# Reading a nanobody interface, one variant at a time

How can a binder satisfy exposed charges, aromatic rings and greasy patches all at once? That is the problem on this site of a competence protein from Pontibacillus, where glutamates, tyrosines and isoleucines sit close together on strands and loops. Our binder is a nanobody, with binding loops CDR1, CDR2 and CDR3. Every structure and outcome here comes from a prediction model, so treat each as a plausible estimate, with no measurement behind it.

Target sequence: MNKNNEILTLEKDIVTPSTMVLAPYHHEWYQATIIDRYAGEIYSEETTSKIIESSCLHWSSAPEGIRRAMRFQLGFHKKSPLAIQPELDLFGFPTISPEQFGCYWIFPRHVWKKGGDKNRSYIIFRNQVRMEFPISYYVLNKQYQRTCEIYFKYKMAIAEQ

Starting nanobody: QVQLVESGGGLVQAGGSLRLSCAASGRISSLANIGWFRQAQGKEREFVATINWIIGAEYYTNSVKGRFTISRDDATNTVYLQMNSLKPEDTAIYYCAAKELTRGRYRFFRTDPDYWGQGTQVTVSS

Predicted complex (target, then binder):
Amino acid sequence: MNKNNEILTLEKDIVTPSTMVLAPYHHEWYQATIIDRYAGEIYSEETTSKIIESSCLHWSSAPEGIRRAMRFQLGFHKKSPLAIQPELDLFGFPTISPEQFGCYWIFPRHVWKKGGDKNRSYIIFRNQVRMEFPISYYVLNKQYQRTCEIYFKYKMAIAEQ
Amino acid sequence: QVQLVESGGGLVQAGGSLRLSCAASGRISSLANIGWFRQAQGKEREFVATINWIIGAEYYTNSVKGRFTISRDDATNTVYLQMNSLKPEDTAIYYCAAKELTRGRYRFFRTDPDYWGQGTQVTVSS
Repeated sequence: MNKNNEILTLEKDIVTPSTMVLAPYHHEWYQATIIDRYAGEIYSEETTSKIIESSCLHWSSAPEGIRRAMRFQLGFHKKSPLAIQPELDLFGFPTISPEQFGCYWIFPRHVWKKGGDKNRSYIIFRNQVRMEFPISYYVLNKQYQRTCEIYFKYKMAIAEQ
Repeated sequence: QVQLVESGGGLVQAGGSLRLSCAASGRISSLANIGWFRQAQGKEREFVATINWIIGAEYYTNSVKGRFTISRDDATNTVYLQMNSLKPEDTAIYYCAAKELTRGRYRFFRTDPDYWGQGTQVTVSS
């Protein structure tokens, strides 16, 4: 019998094309939660920022991965959307500046419905998971739209090759 | 080390609403998820809904999506299940259940809860 019903464990905590949300987590030994469309909740001792950086380095060749990780770092104090791996449709946006505690990363490809008011927002994902975020709907929607525009530009550029 | 106490069950007409409460006490910080299962007479216990205790992610079984809403109140350590548009097939004993946060990296609440409440009867008449 294998490892007492253990699920396969990744050597590094990274986001994948099935990641819906990367959430900060306030716990004595966990710092983040990856909310996956299929695997559920994956807890990590790494910060959300470290997970994003590692993901950039993991999904691309060394020159490209380093470039994407550096782009993340240059936007660390801003709310910059990020193309982690465009060929895998792996694009995400932060809810607030990643340098701030409490920053979530949301992956638009998994979004089905969204809404909210001036104080809070929510998303219903395509697998029907629902989650609320402590930012206004205006901010959430703006970040979502910015990220979708980046995705579209990448896909149009690739299609014209 | 966690106790779960349900309340709010009862008899309601089809189309009506009920709100179930689950008051959690004890070592709450050790929990990953708190949620609801139900068991109709002659059937196996089935997952209904759960909420992650820290990040607030909500999960629902297909038959209740759009009708049931799970929520929590941090001040009272209480989880609620708002049940709207109730149908006779929603008749069941509803159990509050919770899953421990262990040092394992994966959690899947739908199976193997660690703690169970005593249950509260919900009966939906036609």

Numbering is sequential along each chain. Mutations are always in the nanobody, and each variant is compared with the baseline, the best design so far.

## 1. Position 33

What happens if CDR1's asparagine 33 changes to aspartate?

Result: The variant underperforms badly in silico, with no reliable binding pose. Asn33 only grazes the target's Glu41, but a negative charge there probably repels that glutamate.

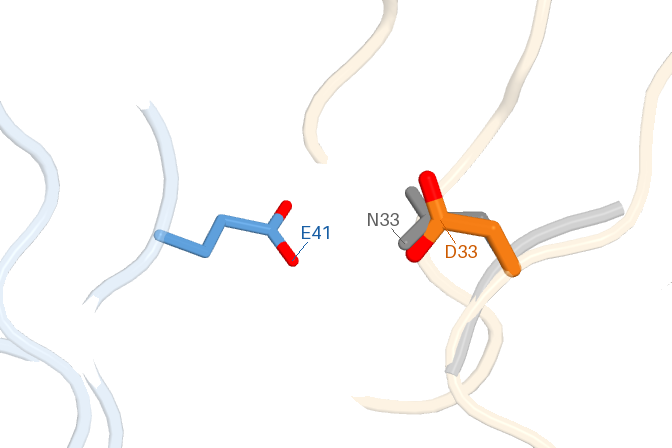
Asparagine 33 to aspartate near Glu41, with the old side chain gray, the new one orange and target residues blue. These views use one predicted model apiece and draw its polar contacts as dashes; the description keeps to bonds found in a majority of the models.

## 2. Positions 57, 58, 59 and 105

What if we combine alanine 57 to glutamate, glutamate 58 to alanine, tyrosine 59 to arginine and arginine 105 to leucine?

Result: Predicted affinity decreases sharply, and the model cannot place the nanobody confidently. The mutations remove Glu58's salt bridge to target Arg130, Tyr59's hydrogen bond to target Glu41 and Arg105's salt bridge to target Asp13. We cannot blame any one alone.

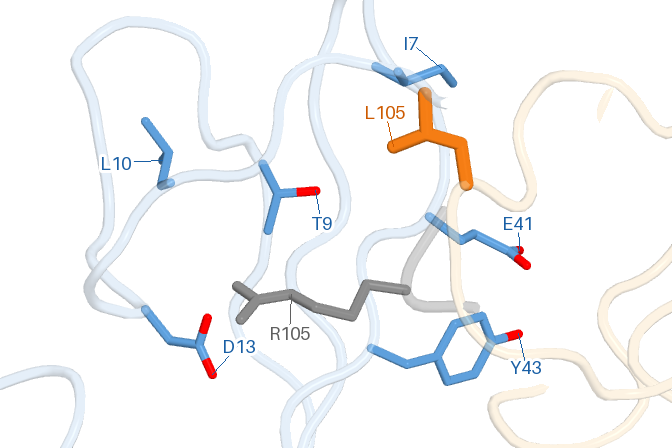
Arginine 105 to leucine, overlaid on the earlier pose near Asp13 and Tyr43.

## 3. Position 57

How does alanine 57 to valine fare in CDR2?

Result: It outperforms the baseline in silico and replaces it. Alanine hardly reaches the target, whereas valine rests against the target's Ile35 and Met131, plausibly filling a hydrophobic gap.

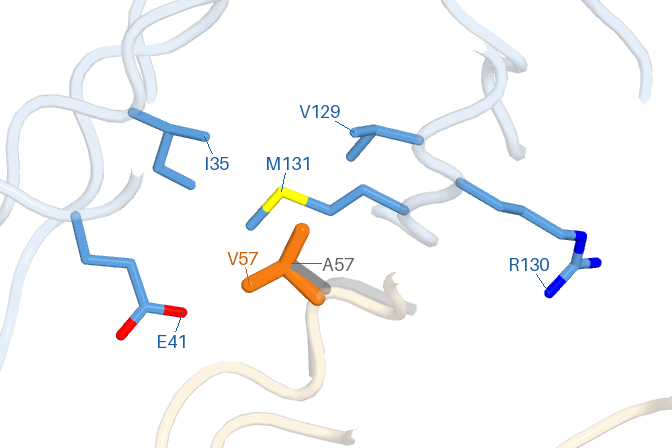
Alanine 57 to valine, with Ile35 and Met131.

## 4. Positions 101, 102, 104 and 105

What follows from leucine 101 to tyrosine, threonine 102 to alanine, glycine 104 to leucine and arginine 105 to tyrosine?

Result: This CDR3 set is expected to hurt greatly, and no trustworthy pose emerges. In the baseline, Leu101 nestles among the target's Tyr25, His27, Tyr30 and Tyr43, while the backbones of Thr102 and Gly104 hydrogen-bond to Tyr30. Added bulk may disrupt that fit.

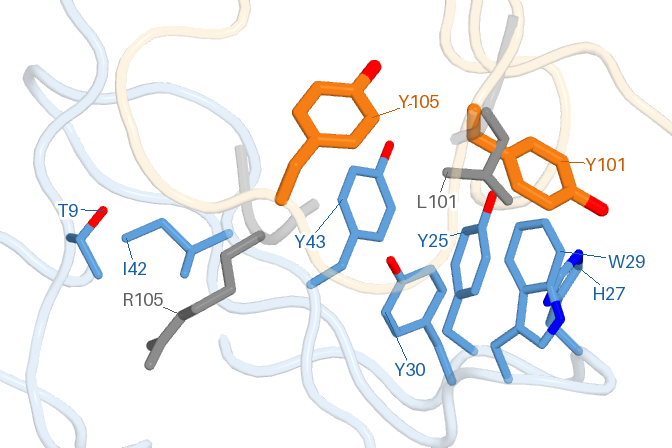
Leucine 101 and arginine 105 to tyrosine, overlaid on the earlier pose near Tyr30 and Tyr43.

## 5. Position 52

What does asparagine 52 to serine do in CDR2?

Result: Predicted affinity drops steeply, leaving the pose uncertain. Asn52 hydrogen-bonds to the target's Glu41 and Tyr43, and serine is probably too short to serve both.

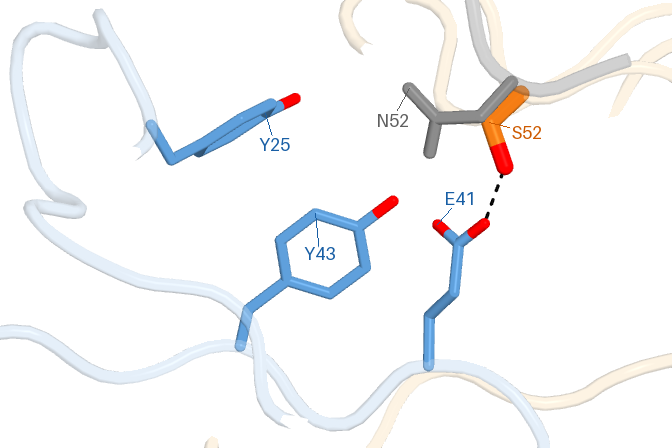
Asparagine 52 to serine, with Glu41 and Tyr43.

## 6. Position 56

And glycine 56 to arginine, in the same loop?

Result: Predicted affinity is essentially unchanged, so Gly56 stays. Arginine gains a backbone hydrogen bond with target Glu132 but approaches the like-charged target Arg120, and neighbouring Ile55 and Val57 lose some packing. These effects may cancel.

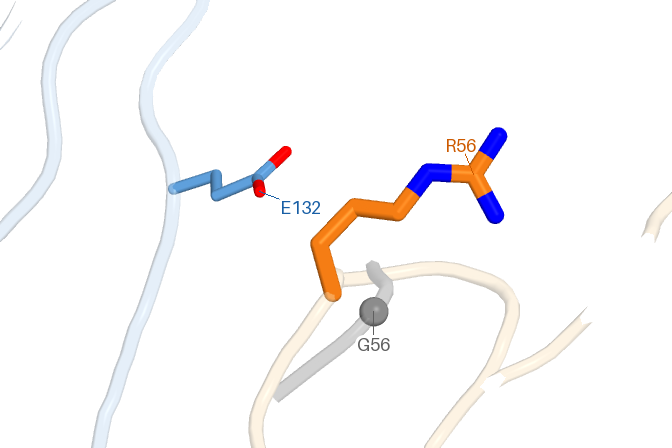
Glycine 56 to arginine, with Glu132.

## 7. Position 59

What comes of changing CDR2's tyrosine 59 to glycine?

Result: The mutation is expected to hurt. Tyr59 hydrogen-bonds to target Glu41 and lies against both it and Val129. Glycine keeps no lasting contact, and Val57 also slips off target Ile35.

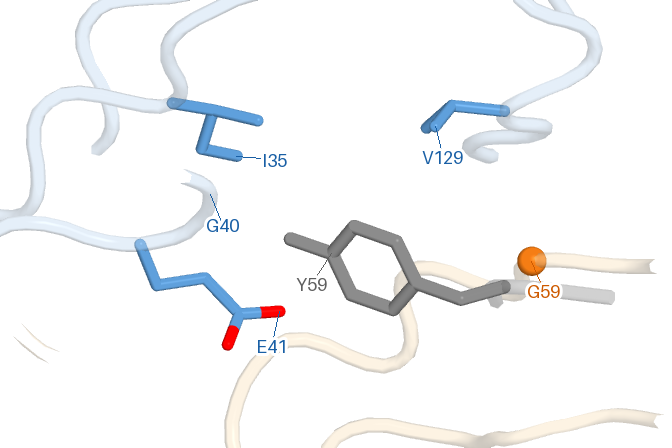
Tyrosine 59 to glycine, with Ile35, Glu41 and Val129.

## 8. Position 106

How does CDR3 respond to tyrosine 106 to tryptophan?

Result: The variant underperforms in silico. Tyrosine hydrogen-bonds to the backbone of target Leu8 and Leu10 and touches Ile42. Tryptophan, larger and lacking the hydroxyl, trades these for contact with target Glu6.

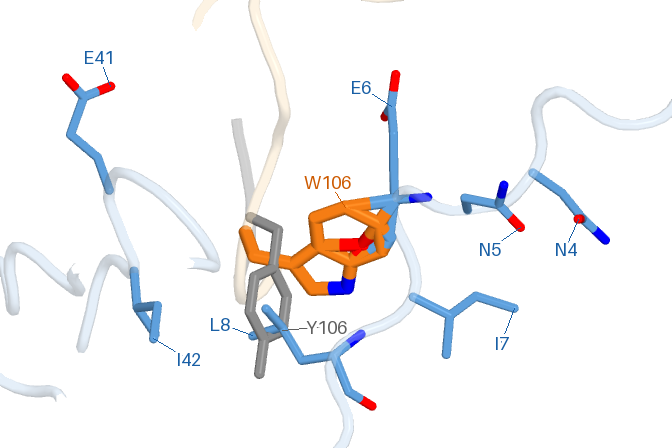
Tyrosine 106 to tryptophan, with Glu6, Leu8 and Ile42.

## 9. Position 55

What about isoleucine 55 to leucine in CDR2?

Result: Predicted affinity increases, and Leu55 joins Val57 in the baseline. Leucine keeps contact with the target's Ala23 and Tyr25, exchanging Ile35 and Met131 for Thr33. Its different branching may fit better, though the contacts alone do not explain the gain.

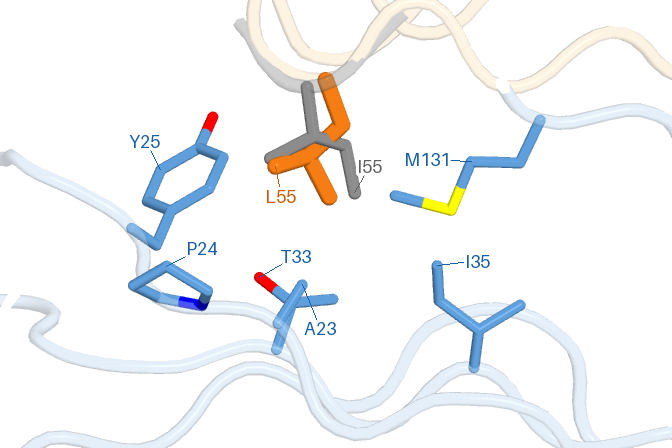
Isoleucine 55 to leucine, with Ala23, Tyr25 and Thr33.

## 10. Positions 58, 108, 109 and 112

Where do glutamate 58 to threonine, phenylalanine 108 to tryptophan, phenylalanine 109 to tyrosine and aspartate 112 to glutamine lead?

Result: The combination underperforms by a wide margin in silico. Trp108 gains packing on the target's Tyr38 and Ala39, but Tyr109 loosens from Ala39 and Gly40. Thr58 loses both the salt bridge and the backbone pairing with target Arg130, while Gln112 makes no stable contact. Their separate effects are unresolved.

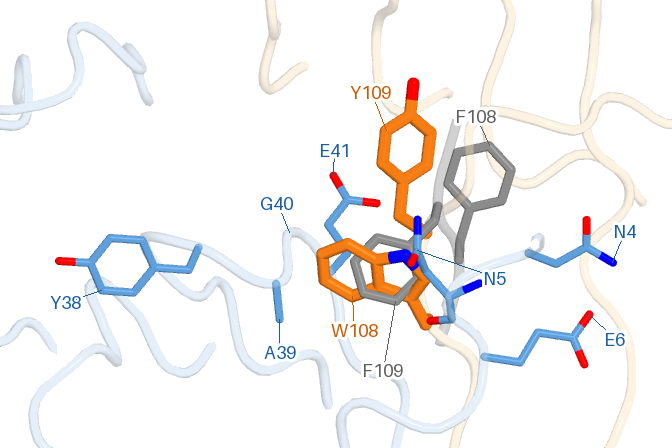
Phenylalanine 108 to tryptophan and phenylalanine 109 to tyrosine near Tyr38 and Ala39, with the old binder overlaid on the new pose.

## 11. Position 105

What does CDR3's arginine 105 to leucine do alone?

Result: Predicted affinity decreases. Arginine forms a salt bridge with target Asp13 and hydrogen-bonds to the backbone from Leu10 to Lys12. Leucine leans on target Glu6 and Ile42 instead, apparently a poor exchange.

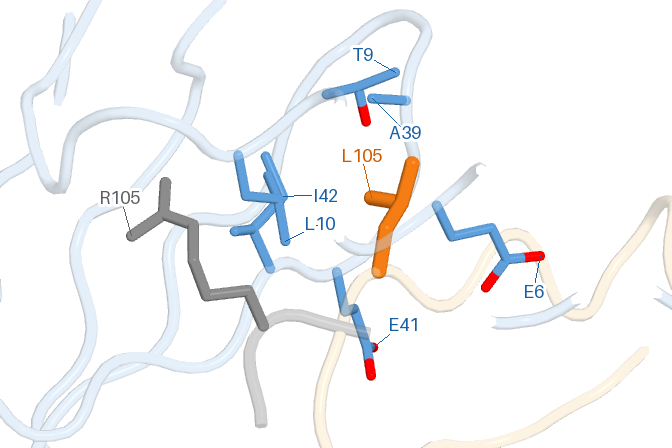
Arginine 105 to leucine near Glu6, Leu10 and Ile42, with the old binder overlaid on the new pose.

## 12. Positions 52, 101, 105 and 107

Suppose we try asparagine 52 to serine, leucine 101 to proline, arginine 105 to tyrosine and arginine 107 to valine?

Result: Together they are expected to hurt considerably. The pose shifts, with Ser52 holding target Glu41 but losing Tyr43, and Pro101 losing target Tyr25. Tyr105 and Val107 find new packing around target Ala39, yet the backbone hydrogen bonds from Thr102 and Gly104 to target Tyr30 disappear.

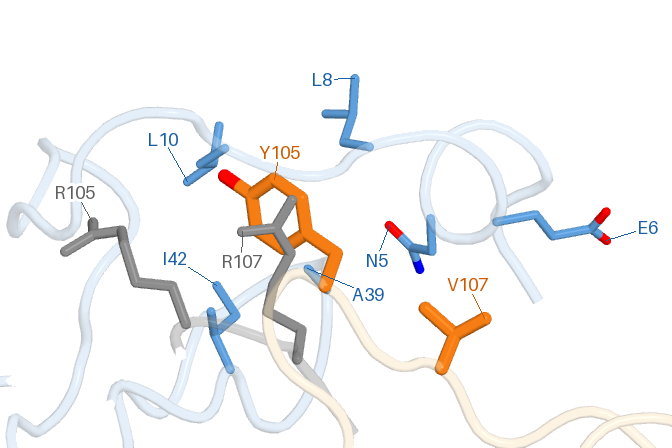
Arginine 105 to tyrosine and arginine 107 to valine near Leu8 and Ala39, with the old binder overlaid on the new pose.

## 13. Positions 56, 58, 108 and 110

How do glycine 56 to proline, glutamate 58 to threonine, phenylalanine 108 to tyrosine and arginine 110 to proline fare together?

Result: Predicted affinity increases greatly, and all four enter the baseline. Pro56 rests on target Glu132 and pairs with its backbone. Thr58 gives up the salt bridge but, unlike in variant 10, hydrogen-bonds to the backbone of target Arg130.

In CDR3, Tyr108 pairs backbones with target Glu41 and lies on Tyr43, while Pro110 meets Glu41 where arginine had no steady partner. CDR1 also engages, through Ser30 to target His27 and Asn33 to target Glu41. The prolines may stiffen the loops usefully, but the credit belongs to the set.

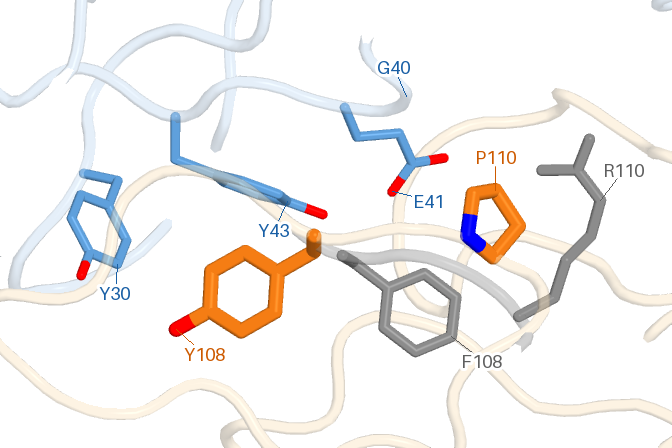
Phenylalanine 108 to tyrosine and arginine 110 to proline, with Glu41 and Tyr43.

## 14. Position 103

What is the effect of arginine 103 to tyrosine in CDR3?

Result: The variant roughly ties in silico, and Arg103 remains. Both side chains lie against target Trp29, and tyrosine's added hydrogen bond to target Glu45 brings no evident benefit.

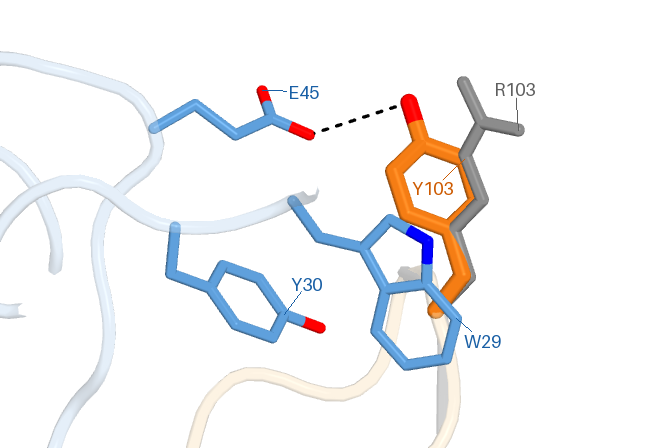
Arginine 103 to tyrosine, with Trp29 and Glu45.

## 15. Position 56

What if CDR2's proline 56 changes to alanine?

Result: The variant underperforms in silico. Packing and backbone pairing with target Glu132 both vanish. Arginine also made that backbone bond, so proline is not unique, but its ring may hold the loop in position better than alanine does.

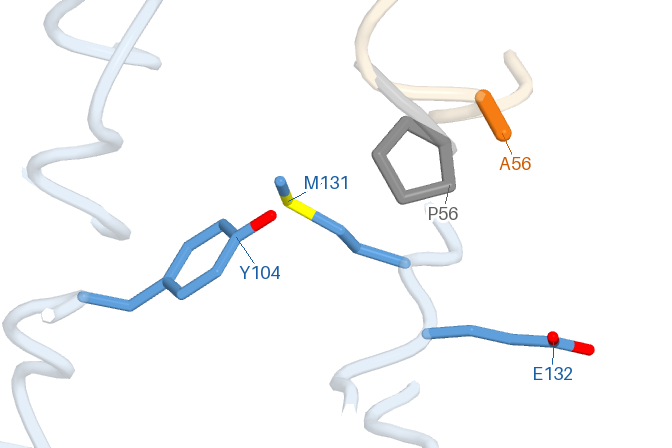
Proline 56 to alanine, with Met131 and Glu132.

## 16. Position 109

How does phenylalanine 109 to asparagine play out in CDR3?

Result: Predicted affinity holds about level, and the baseline keeps Phe109. Asparagine gives up the ring's contact with the target's Ala39 and Gly40, suggesting that this packing contributes little.

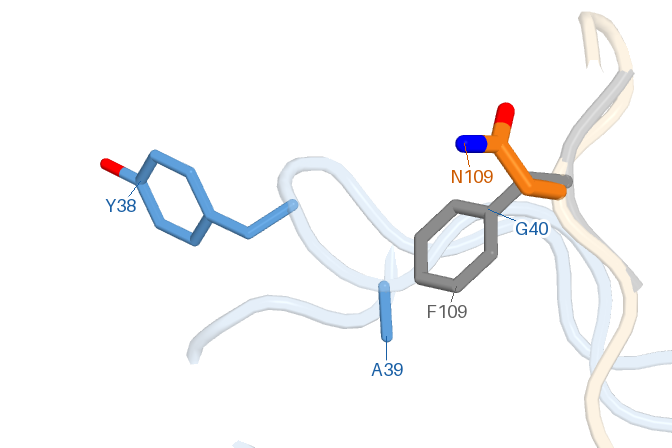
Phenylalanine 109 to asparagine, with Ala39 and Gly40.

## 17. Position 55

What happens with leucine 55 to tyrosine in CDR2?

Result: It is expected to hurt severely, and no dependable pose is found. The space by the target's Ala23, Tyr25 and Thr33 accepts leucine or isoleucine but is probably too tight for the ring.

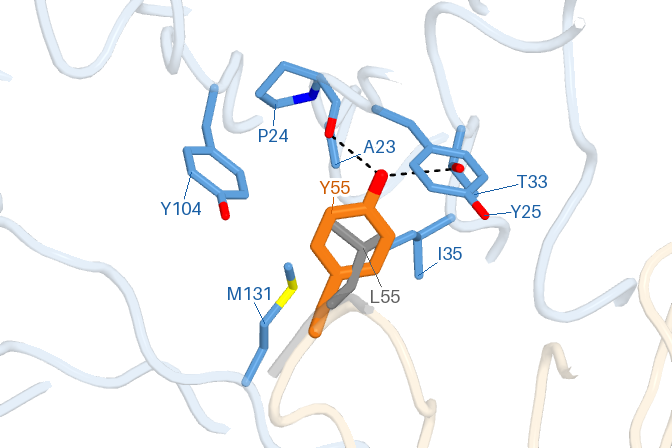
Leucine 55 to tyrosine, with Ala23, Tyr25 and Thr33.

## 18. Position 110

And CDR3's proline 110 to alanine?

Result: Predicted affinity decreases. Alanine loses proline's contact with target Glu41. Farther away, Ser30 releases target His27 and Tyr106 leaves target Lys12, hinting that proline helps seat the nanobody as a whole.

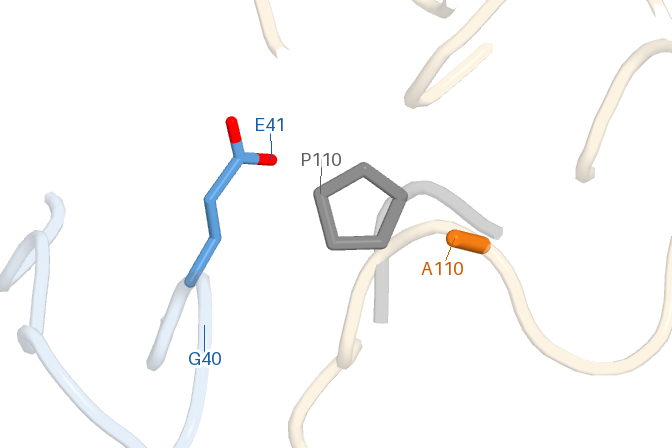
Proline 110 to alanine, with Gly40 and Glu41.

## What this target wants

The best design is variant 13, which carries Leu55, Pro56, Val57, Thr58, Tyr108 and Pro110. It far outperforms the starting nanobody in silico, with a confidently modelled interface.

Final nanobody: QVQLVESGGGLVQAGGSLRLSCAASGRISSLANIGWFRQAQGKEREFVATINWILPVTYYTNSVKGRFTISRDDATNTVYLQMNSLKPEDTAIYYCAAKELTRGRYRYFPTDPDYWGQGTQVTVSS

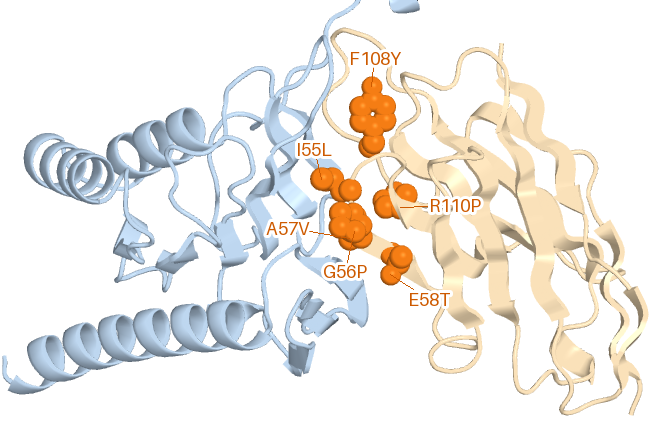
The final complex, with the target pale blue, the nanobody pale orange and side chains that differ from the start as orange spheres.

The predictions favor neutral hydrogen-bonding side chains around target Glu41, supplied by Asn33, Asn52 and Tyr59. They also favor modest aliphatic groups: Leu55 by target Ala23, Tyr25 and Thr33, and Val57 against target Ile35 and Met131. Proline is preferred over alanine at nanobody positions 56 and 110.

The best model pairs backbones with the target's Glu41, Tyr43, Arg130 and Glu132, and sets the nanobody's Leu101 among aromatic rings. Nanobody positions 103 and 109 tolerate the substitutions tried. The predictions argue against a negative charge at 33, shortening 52 or 59, a bulky ring at 55, leucine at 105 and tryptophan at 106.